# A nanobody against Leptospira ribosomal protein bS20

Our target is bS20, a protein of the small ribosomal subunit, from Leptospira: MANIKSSEKDIRRTKRRNAANSQNRNRLRTQAKKILKAIQDGEKEVLKSLYKEYASLLDKAAKTNLIHSKNADRKKSRMALRINNQAATA

Our starting binder is this nanobody: QVQLVESVGGLVQPGDSLRLSCAASGPTFNKYRFAWFRQVPGKEREFVSHILNEFAIHYADSVEGRFTISRDSAKRTVYLQMNTLAPEDTAAYYCAAGDETNPYYREPDEFASWGQGTLVTVSS

Modelled complex:
Amino acid sequence: MANIKSSEKDIRRTKRRNAANSQNRNRLRTQAKKILKAIQDGEKEVLKSLYKEYASLLDKAAKTNLIHSKNADRKKSRMALRINNQAATA
Amino acid sequence: QVQLVESVGGLVQPGDSLRLSCAASGPTFNKYRFAWFRQVPGKEREFVSHILNEFAIHYADSVEGRFTISRDSAKRTVYLQMNTLAPEDTAAYYCAAGDETNPYYREPDEFASWGQGTLVTVSS
């Protein structure tokens, strides 16, 4: 009577979704590393644009439920504090 | 503890601009994040804008592109520049402050200090 197992179509859709989610998570990690490297290299002039892209990626991830909105808010805040504190000491 | 005092608001026409300021007294201005909230009678305070530092600045979708939050450490003042005002922007506007390490800014209970509010009226 009721279907309790995923169909073959559902399995293929899940695989595509997982691959896209993995790519998007990798993009977030890559952008965070770019910011951290720019801090280490003392390249302060690019930090604003790098952070803007990072925040945009986080906001998009929250809108598509890849991450929770509070998680996005936390990551944005922590990165902004890190840039501000480490840029001041550099 | 920080004490917050908002500037006098006003009565304006649709399409006008108005700048609110919020004077923050206390020794550690730079240890605070600031926000603006607004309230229409009978409703909850709603998020308008938030500023942690020059990197982390946020807006509600309804005001993004029209409103600009800023802060001036020398004057210990937070500003809200409100452009292209519409009747829907009519509300009491409140300045709020919280510790810079609290990352959450969308709800009123995330902030410990509040101004007394100032009325902005956009005629309909």

We number residues sequentially along each chain, without an antibody scheme. Every structure and outcome here comes from computing and evaluating modelled complexes; nothing is measured.

The site is a helical surface of the target. The nanobody's CDR2 loop covers a largely nonpolar patch around target L47, Y51, A80 and I83, while CDR3 meets a charged stretch around target K70, D73, R74 and K76. Each candidate applies a pair of swaps to the running best, initially the starting nanobody.

## Where the two loops meet the helices

We begin with P103S+Y104W, which is predicted to be severely damaging. At the start, binder P103 rests against target R74, while Y104 lies against target K70 and hydrogen-bonds to R74. The candidate has no reliable pose. Serine loosens the backbone and tryptophan trades a hydroxyl for bulk, so either could unsettle CDR3.

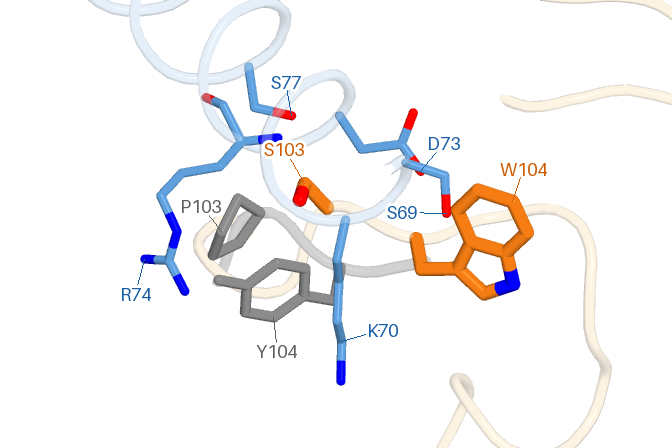
P103S+Y104W near target K70, D73 and R74, with old side chains in gray, new ones in orange and target residues in blue. The close-ups each come from a single predicted structure, whose polar contacts are dashed; the text goes by what most predictions agree on, which may be fewer bonds.

F55Y+T101R outperforms the start in silico and becomes the running best. Binder Y55 covers the same patch as phenylalanine did: target L47, K48, Y51, A80 and I83. T101 only grazes target L81, and R101 finds no lasting partner. Meanwhile, binder E54 exchanges its backbone hydrogen bond to target K48 for packing and a salt bridge with that lysine. This may explain the gain, but we cannot credit either swap alone.

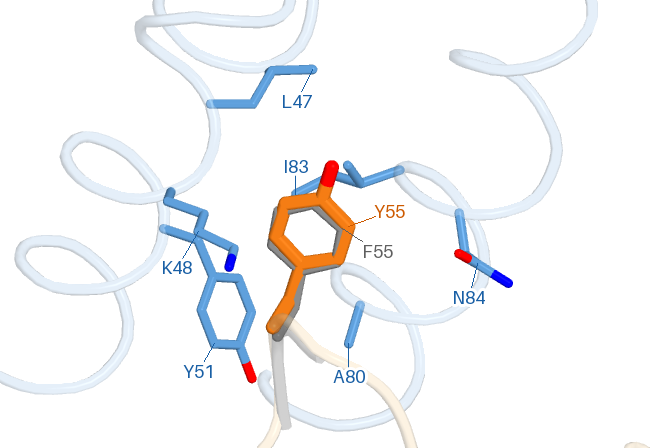
F55Y among target L47, K48, Y51, A80 and I83.

## Around target D73 and K76

The calculation strongly disfavors A56M+Y105R. Binder A56 sits just within reach of target Y51 and A80, and Y105 leans on target D73, hydrogen-bonding to it and to K76. With the swaps, no convincing pose emerges. Methionine may be too large, and arginine, although it could pair with target D73, would bring positive charge close to K76.

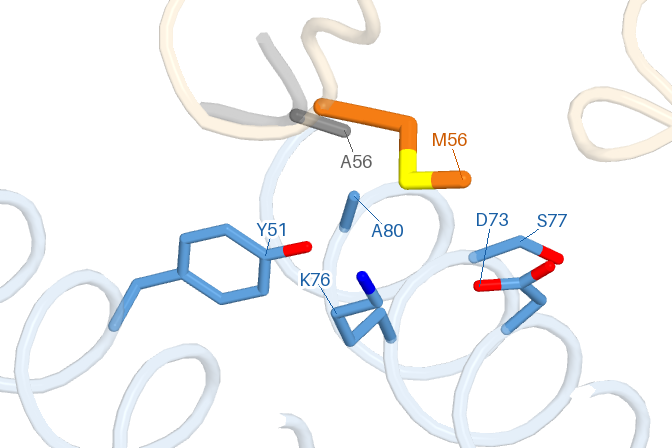
A56M near target Y51, K76 and A80.

I57T+E110G also underperforms badly in silico, leaving the pose uncertain. Neither original binder residue has a steady hold on the target, so the contacts do not explain this. Perhaps one of them supports the shape of its loop.

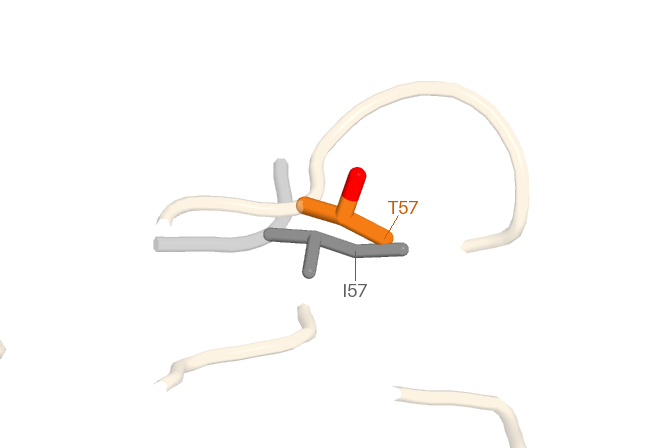
I57T, with no target residue close enough to be drawn.

For P103T+Y105K, the prediction is again severe damage. The swaps remove the proline that lies against target R74 and the tyrosine that engages target D73 and K76, and the binder no longer settles into a clear position. A flexible lysine may be a poor substitute for a flat ring, though the lost proline could matter too.

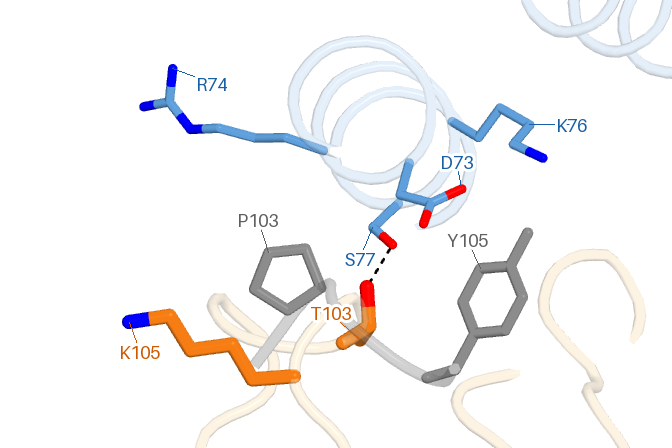
P103T+Y105K beside target D73, R74, K76 and S77.

Y104S+Y105K is heavily disfavored by the calculation. These binder tyrosines together span target K70, D73, R74 and K76, and the candidate lacking both has no dependable pose. Aromatic rings can lie along the carbon stems of charged side chains, offering a broad surface that serine and lysine lack.

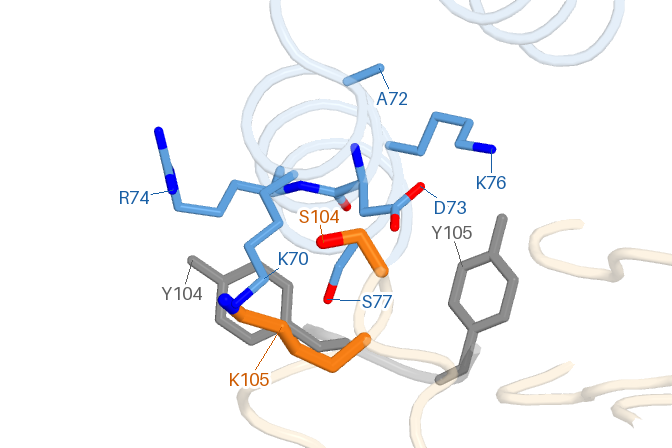
Y104S+Y105K laid onto the earlier design's pose, near target K70, D73, R74 and K76.

E100D+R106K preserves both charges and is predicted to be highly damaging. Binder E100 brushes target S77 and L81, while R106 forms a salt bridge with target D73, close to the like charge of K76. The candidate yields no trustworthy pose. Both replacements are shorter, and lysine lacks arginine's flat, forked tip, so reach and geometry may matter as well as charge.

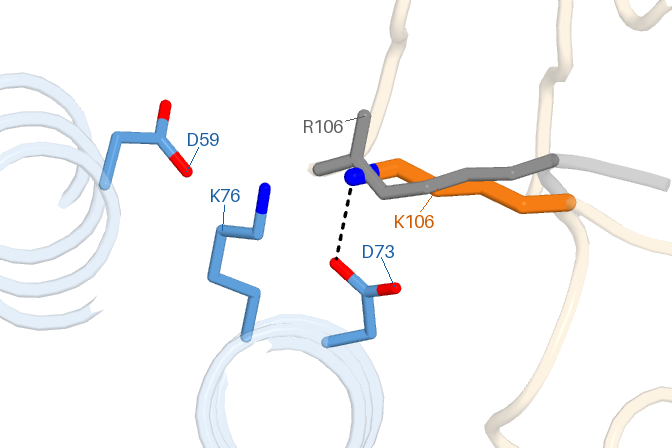
R106K near target D59, D73 and K76.

## The polar residues of CDR2 and their CDR3 neighbors

N53D+Y105F underperforms by a wide margin in silico. In the running best, binder N53 hydrogen-bonds to the backbone of target A80 and rests against N84. The candidate adopts a different pose, with D53 forming salt bridges to target R78 and R82, and F105 lying on target L81, away from D73. Aspartate cannot donate the hydrogen bond an amide can, and its charge may draw the loop toward the arginines. New salt bridges do not guarantee a better prediction.

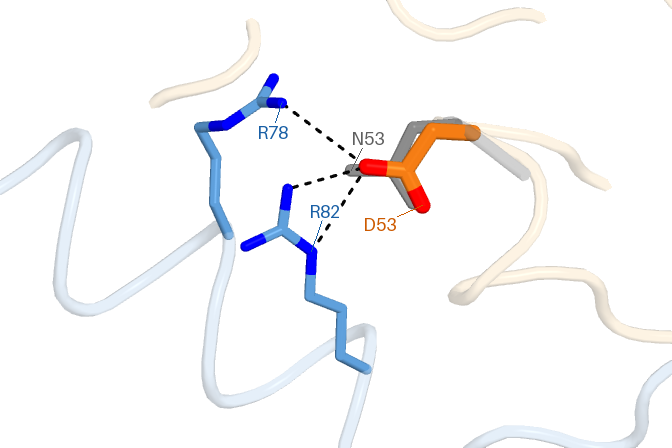
N53D near target R78 and R82, with the old binder laid onto the new pose.

H58N+Y105F is predicted to be advantageous, and both swaps join the running best. Where binder H58 simply rested against target K76, N58 hydrogen-bonds to it. F105 gives up the tyrosine's hydrogen bonds but stays against target D73. Elsewhere, binder L52 and N53 gain packing on target A80 and the P103 backbone gains a hydrogen bond to target S77, while E54 loses its packing on target K48.

So the hydroxyl at binder position 105 is dispensable here, perhaps because N58 takes over at target K76. This casts suspicion on N53D in the previous candidate, without isolating it.

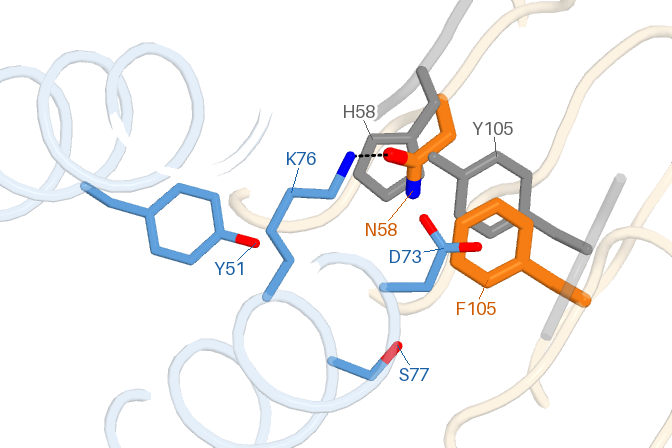
H58N+Y105F near target Y51, D73, K76 and S77.

The calculation weighs heavily against A56Q+F105L. Binder A56 lies at the fringe of target Y51, K76 and A80, with F105 against target D73; after the swaps, the pose is unresolved. Glutamine may crowd the interface. Leucine keeps position 105 nonpolar, but that may not be enough without a ring.

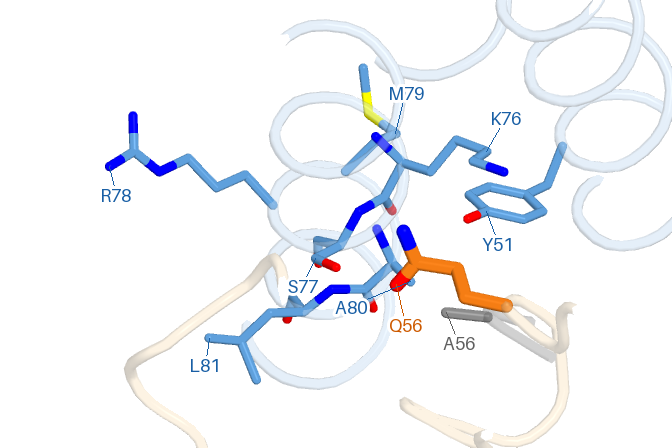
A56Q laid onto the earlier design's pose, near target Y51, K76, S77 and A80.

R101M+P103H underperforms the running best in silico. Binder position 101 only skims target L81 with either side chain. H103 keeps the proline's contacts with target R74 and R78 and its backbone hydrogen bond to S77, and also packs against that serine. However, binder Y104 loses its hydrogen bond to target R74, and L52 its contact with target A80. Proline's job may include positioning its neighbors.

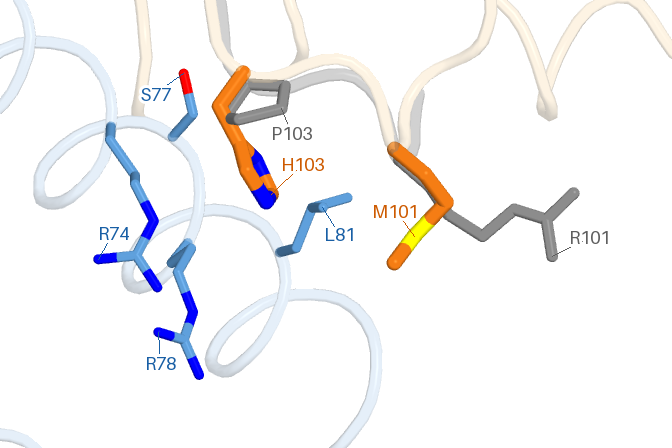
R101M+P103H near target R74, S77, R78 and L81.

## The nonpolar patch and the CDR3 footing

Y55H+R106L is predicted to be deeply damaging. Binder Y55 fills the patch around target L47, Y51 and I83, and R106 both packs and pairs with target D73. No firm pose survives the swaps. Histidine is smaller and more polar than tyrosine, and leucine cannot form a salt bridge, so both ends of the interface plausibly suffer.

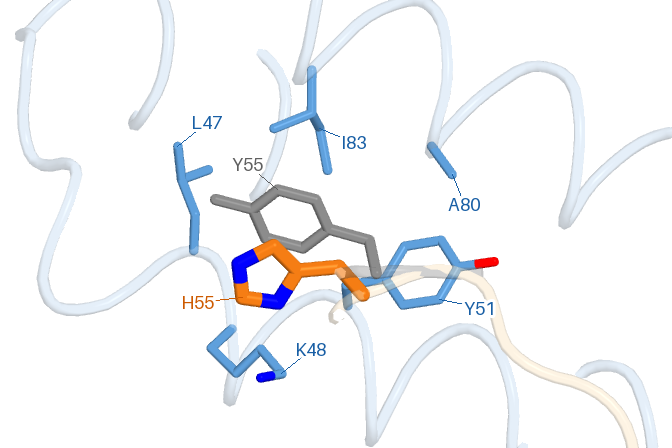
Y55H laid onto the earlier design's pose, among target L47, K48, Y51, A80 and I83.

A56G+F105R falls far behind in silico. It removes the binder's methyl group near target Y51, K76 and A80, along with the ring on target D73, and the model cannot place it with confidence. Glycine may make CDR2 too flexible. But every swap at position 56 comes paired with loss of the ring at 105, so we cannot say that alanine itself is required.

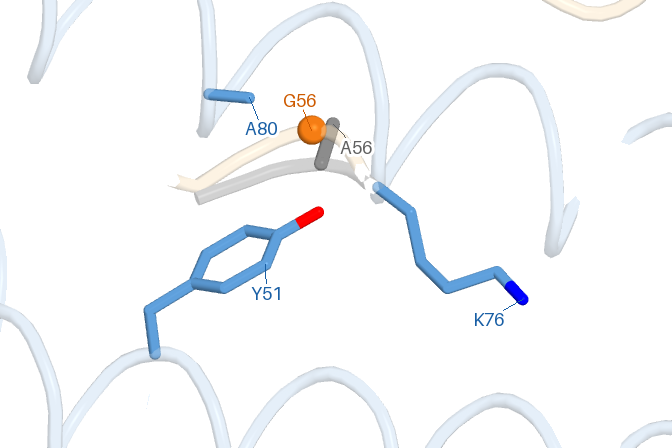
A56G near target Y51, K76 and A80.

L52M+Y55T is disfavored by the calculation. Binder L52 ordinarily nestles against target S77, A80 and L81, with Y55 on the adjoining patch. The candidate shifts to another pose, where M52 only grazes target Y51 and A80, and T55 makes glancing contact with target D73, R74 and S77. Threonine is probably too small to anchor the loop as the ring does.

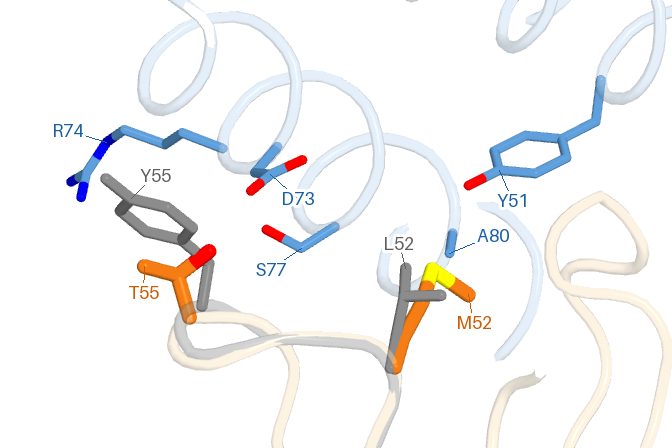
L52M+Y55T near target Y51, D73, R74, S77 and A80, with the old binder laid onto the new pose.

With Y55G+P103L, the predicted damage is large and the pose becomes indeterminate. Glycine leaves no side chain for the patch around target Y51, while leucine replaces the compact proline against target R74 and R78. Each loop probably loses some of its fit.

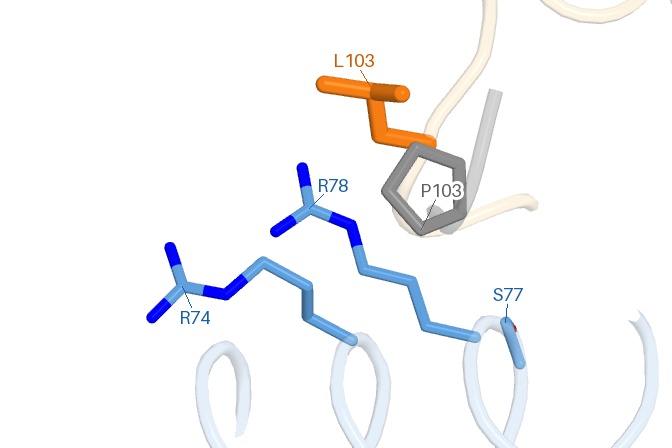
P103L laid onto the earlier design's pose, near target R74, S77 and R78.

Y55F+P103S underperforms in silico. Binder F55 touches the same target residues as the tyrosine. S103 keeps the contact with target R74 and the backbone hydrogen bond to S77, but no longer reaches R78. Binder L52 loses contact with target S77, and Y104 again loses its hydrogen bond to target R74. That echo of P103H suggests the proline helps orient Y104, although the swap at 55 may contribute.

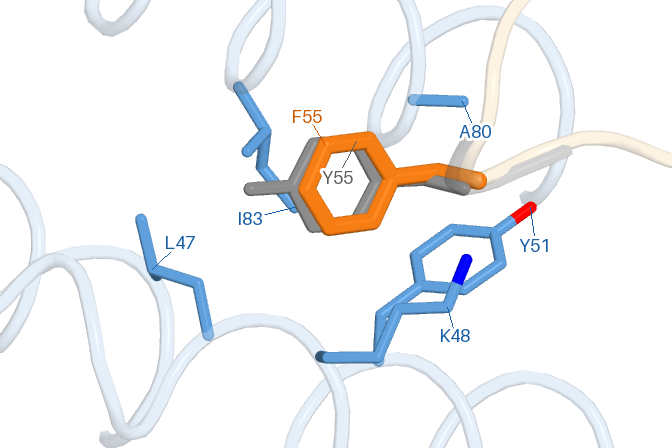
Y55F among target L47, K48, Y51, A80 and I83.

## The whole interface

The best design overall carries F55Y+H58N+T101R+Y105F. It far outperforms the start in silico, with a confidently modelled interface, though whether it really binds is unknown.

Here is its sequence: QVQLVESVGGLVQPGDSLRLSCAASGPTFNKYRFAWFRQVPGKEREFVSHILNEYAINYADSVEGRFTISRDSAKRTVYLQMNTLAPEDTAAYYCAAGDERNPYFREPDEFASWGQGTLVTVSS

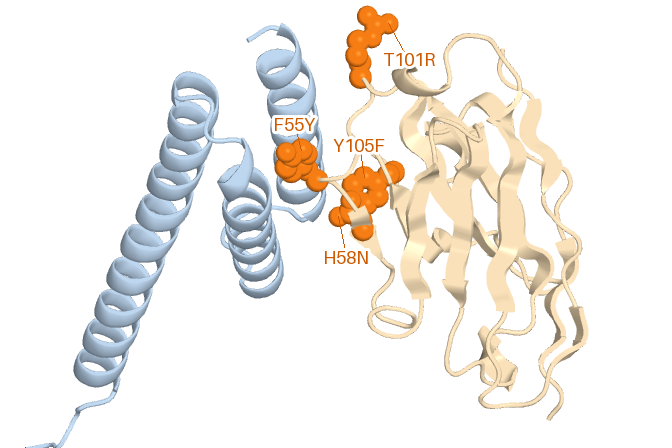
The whole final complex, with the target in pale blue, the binder in pale orange and the side chains that differ from the start as orange spheres.

What does this target want? Because swaps always come in pairs, the answer is an inference. In the binder's CDR2, the predictions favor a large aromatic residue at 55, tyrosine in the best design, to cover target L47, K48, Y51, A80 and I83. They favor leucine at 52 against target S77, A80 and L81, and neutral amides at 53 and 58 to hydrogen-bond with the target's A80 backbone and K76 side chain.

In CDR3, they favor proline at 103 against target R74 and R78, tyrosine at 104 across target K70 and R74, and an aromatic ring at 105 with arginine at 106 on target D73. Binder E100 adds packing on target L81, while position 101 contributes little direct contact.

The predictions argue against shrinking the ring at 55, putting an acid at 53, or replacing P103, Y104 or R106. They also argue against a nonaromatic residue at 105, even a positive one that looks like a natural partner for target D73.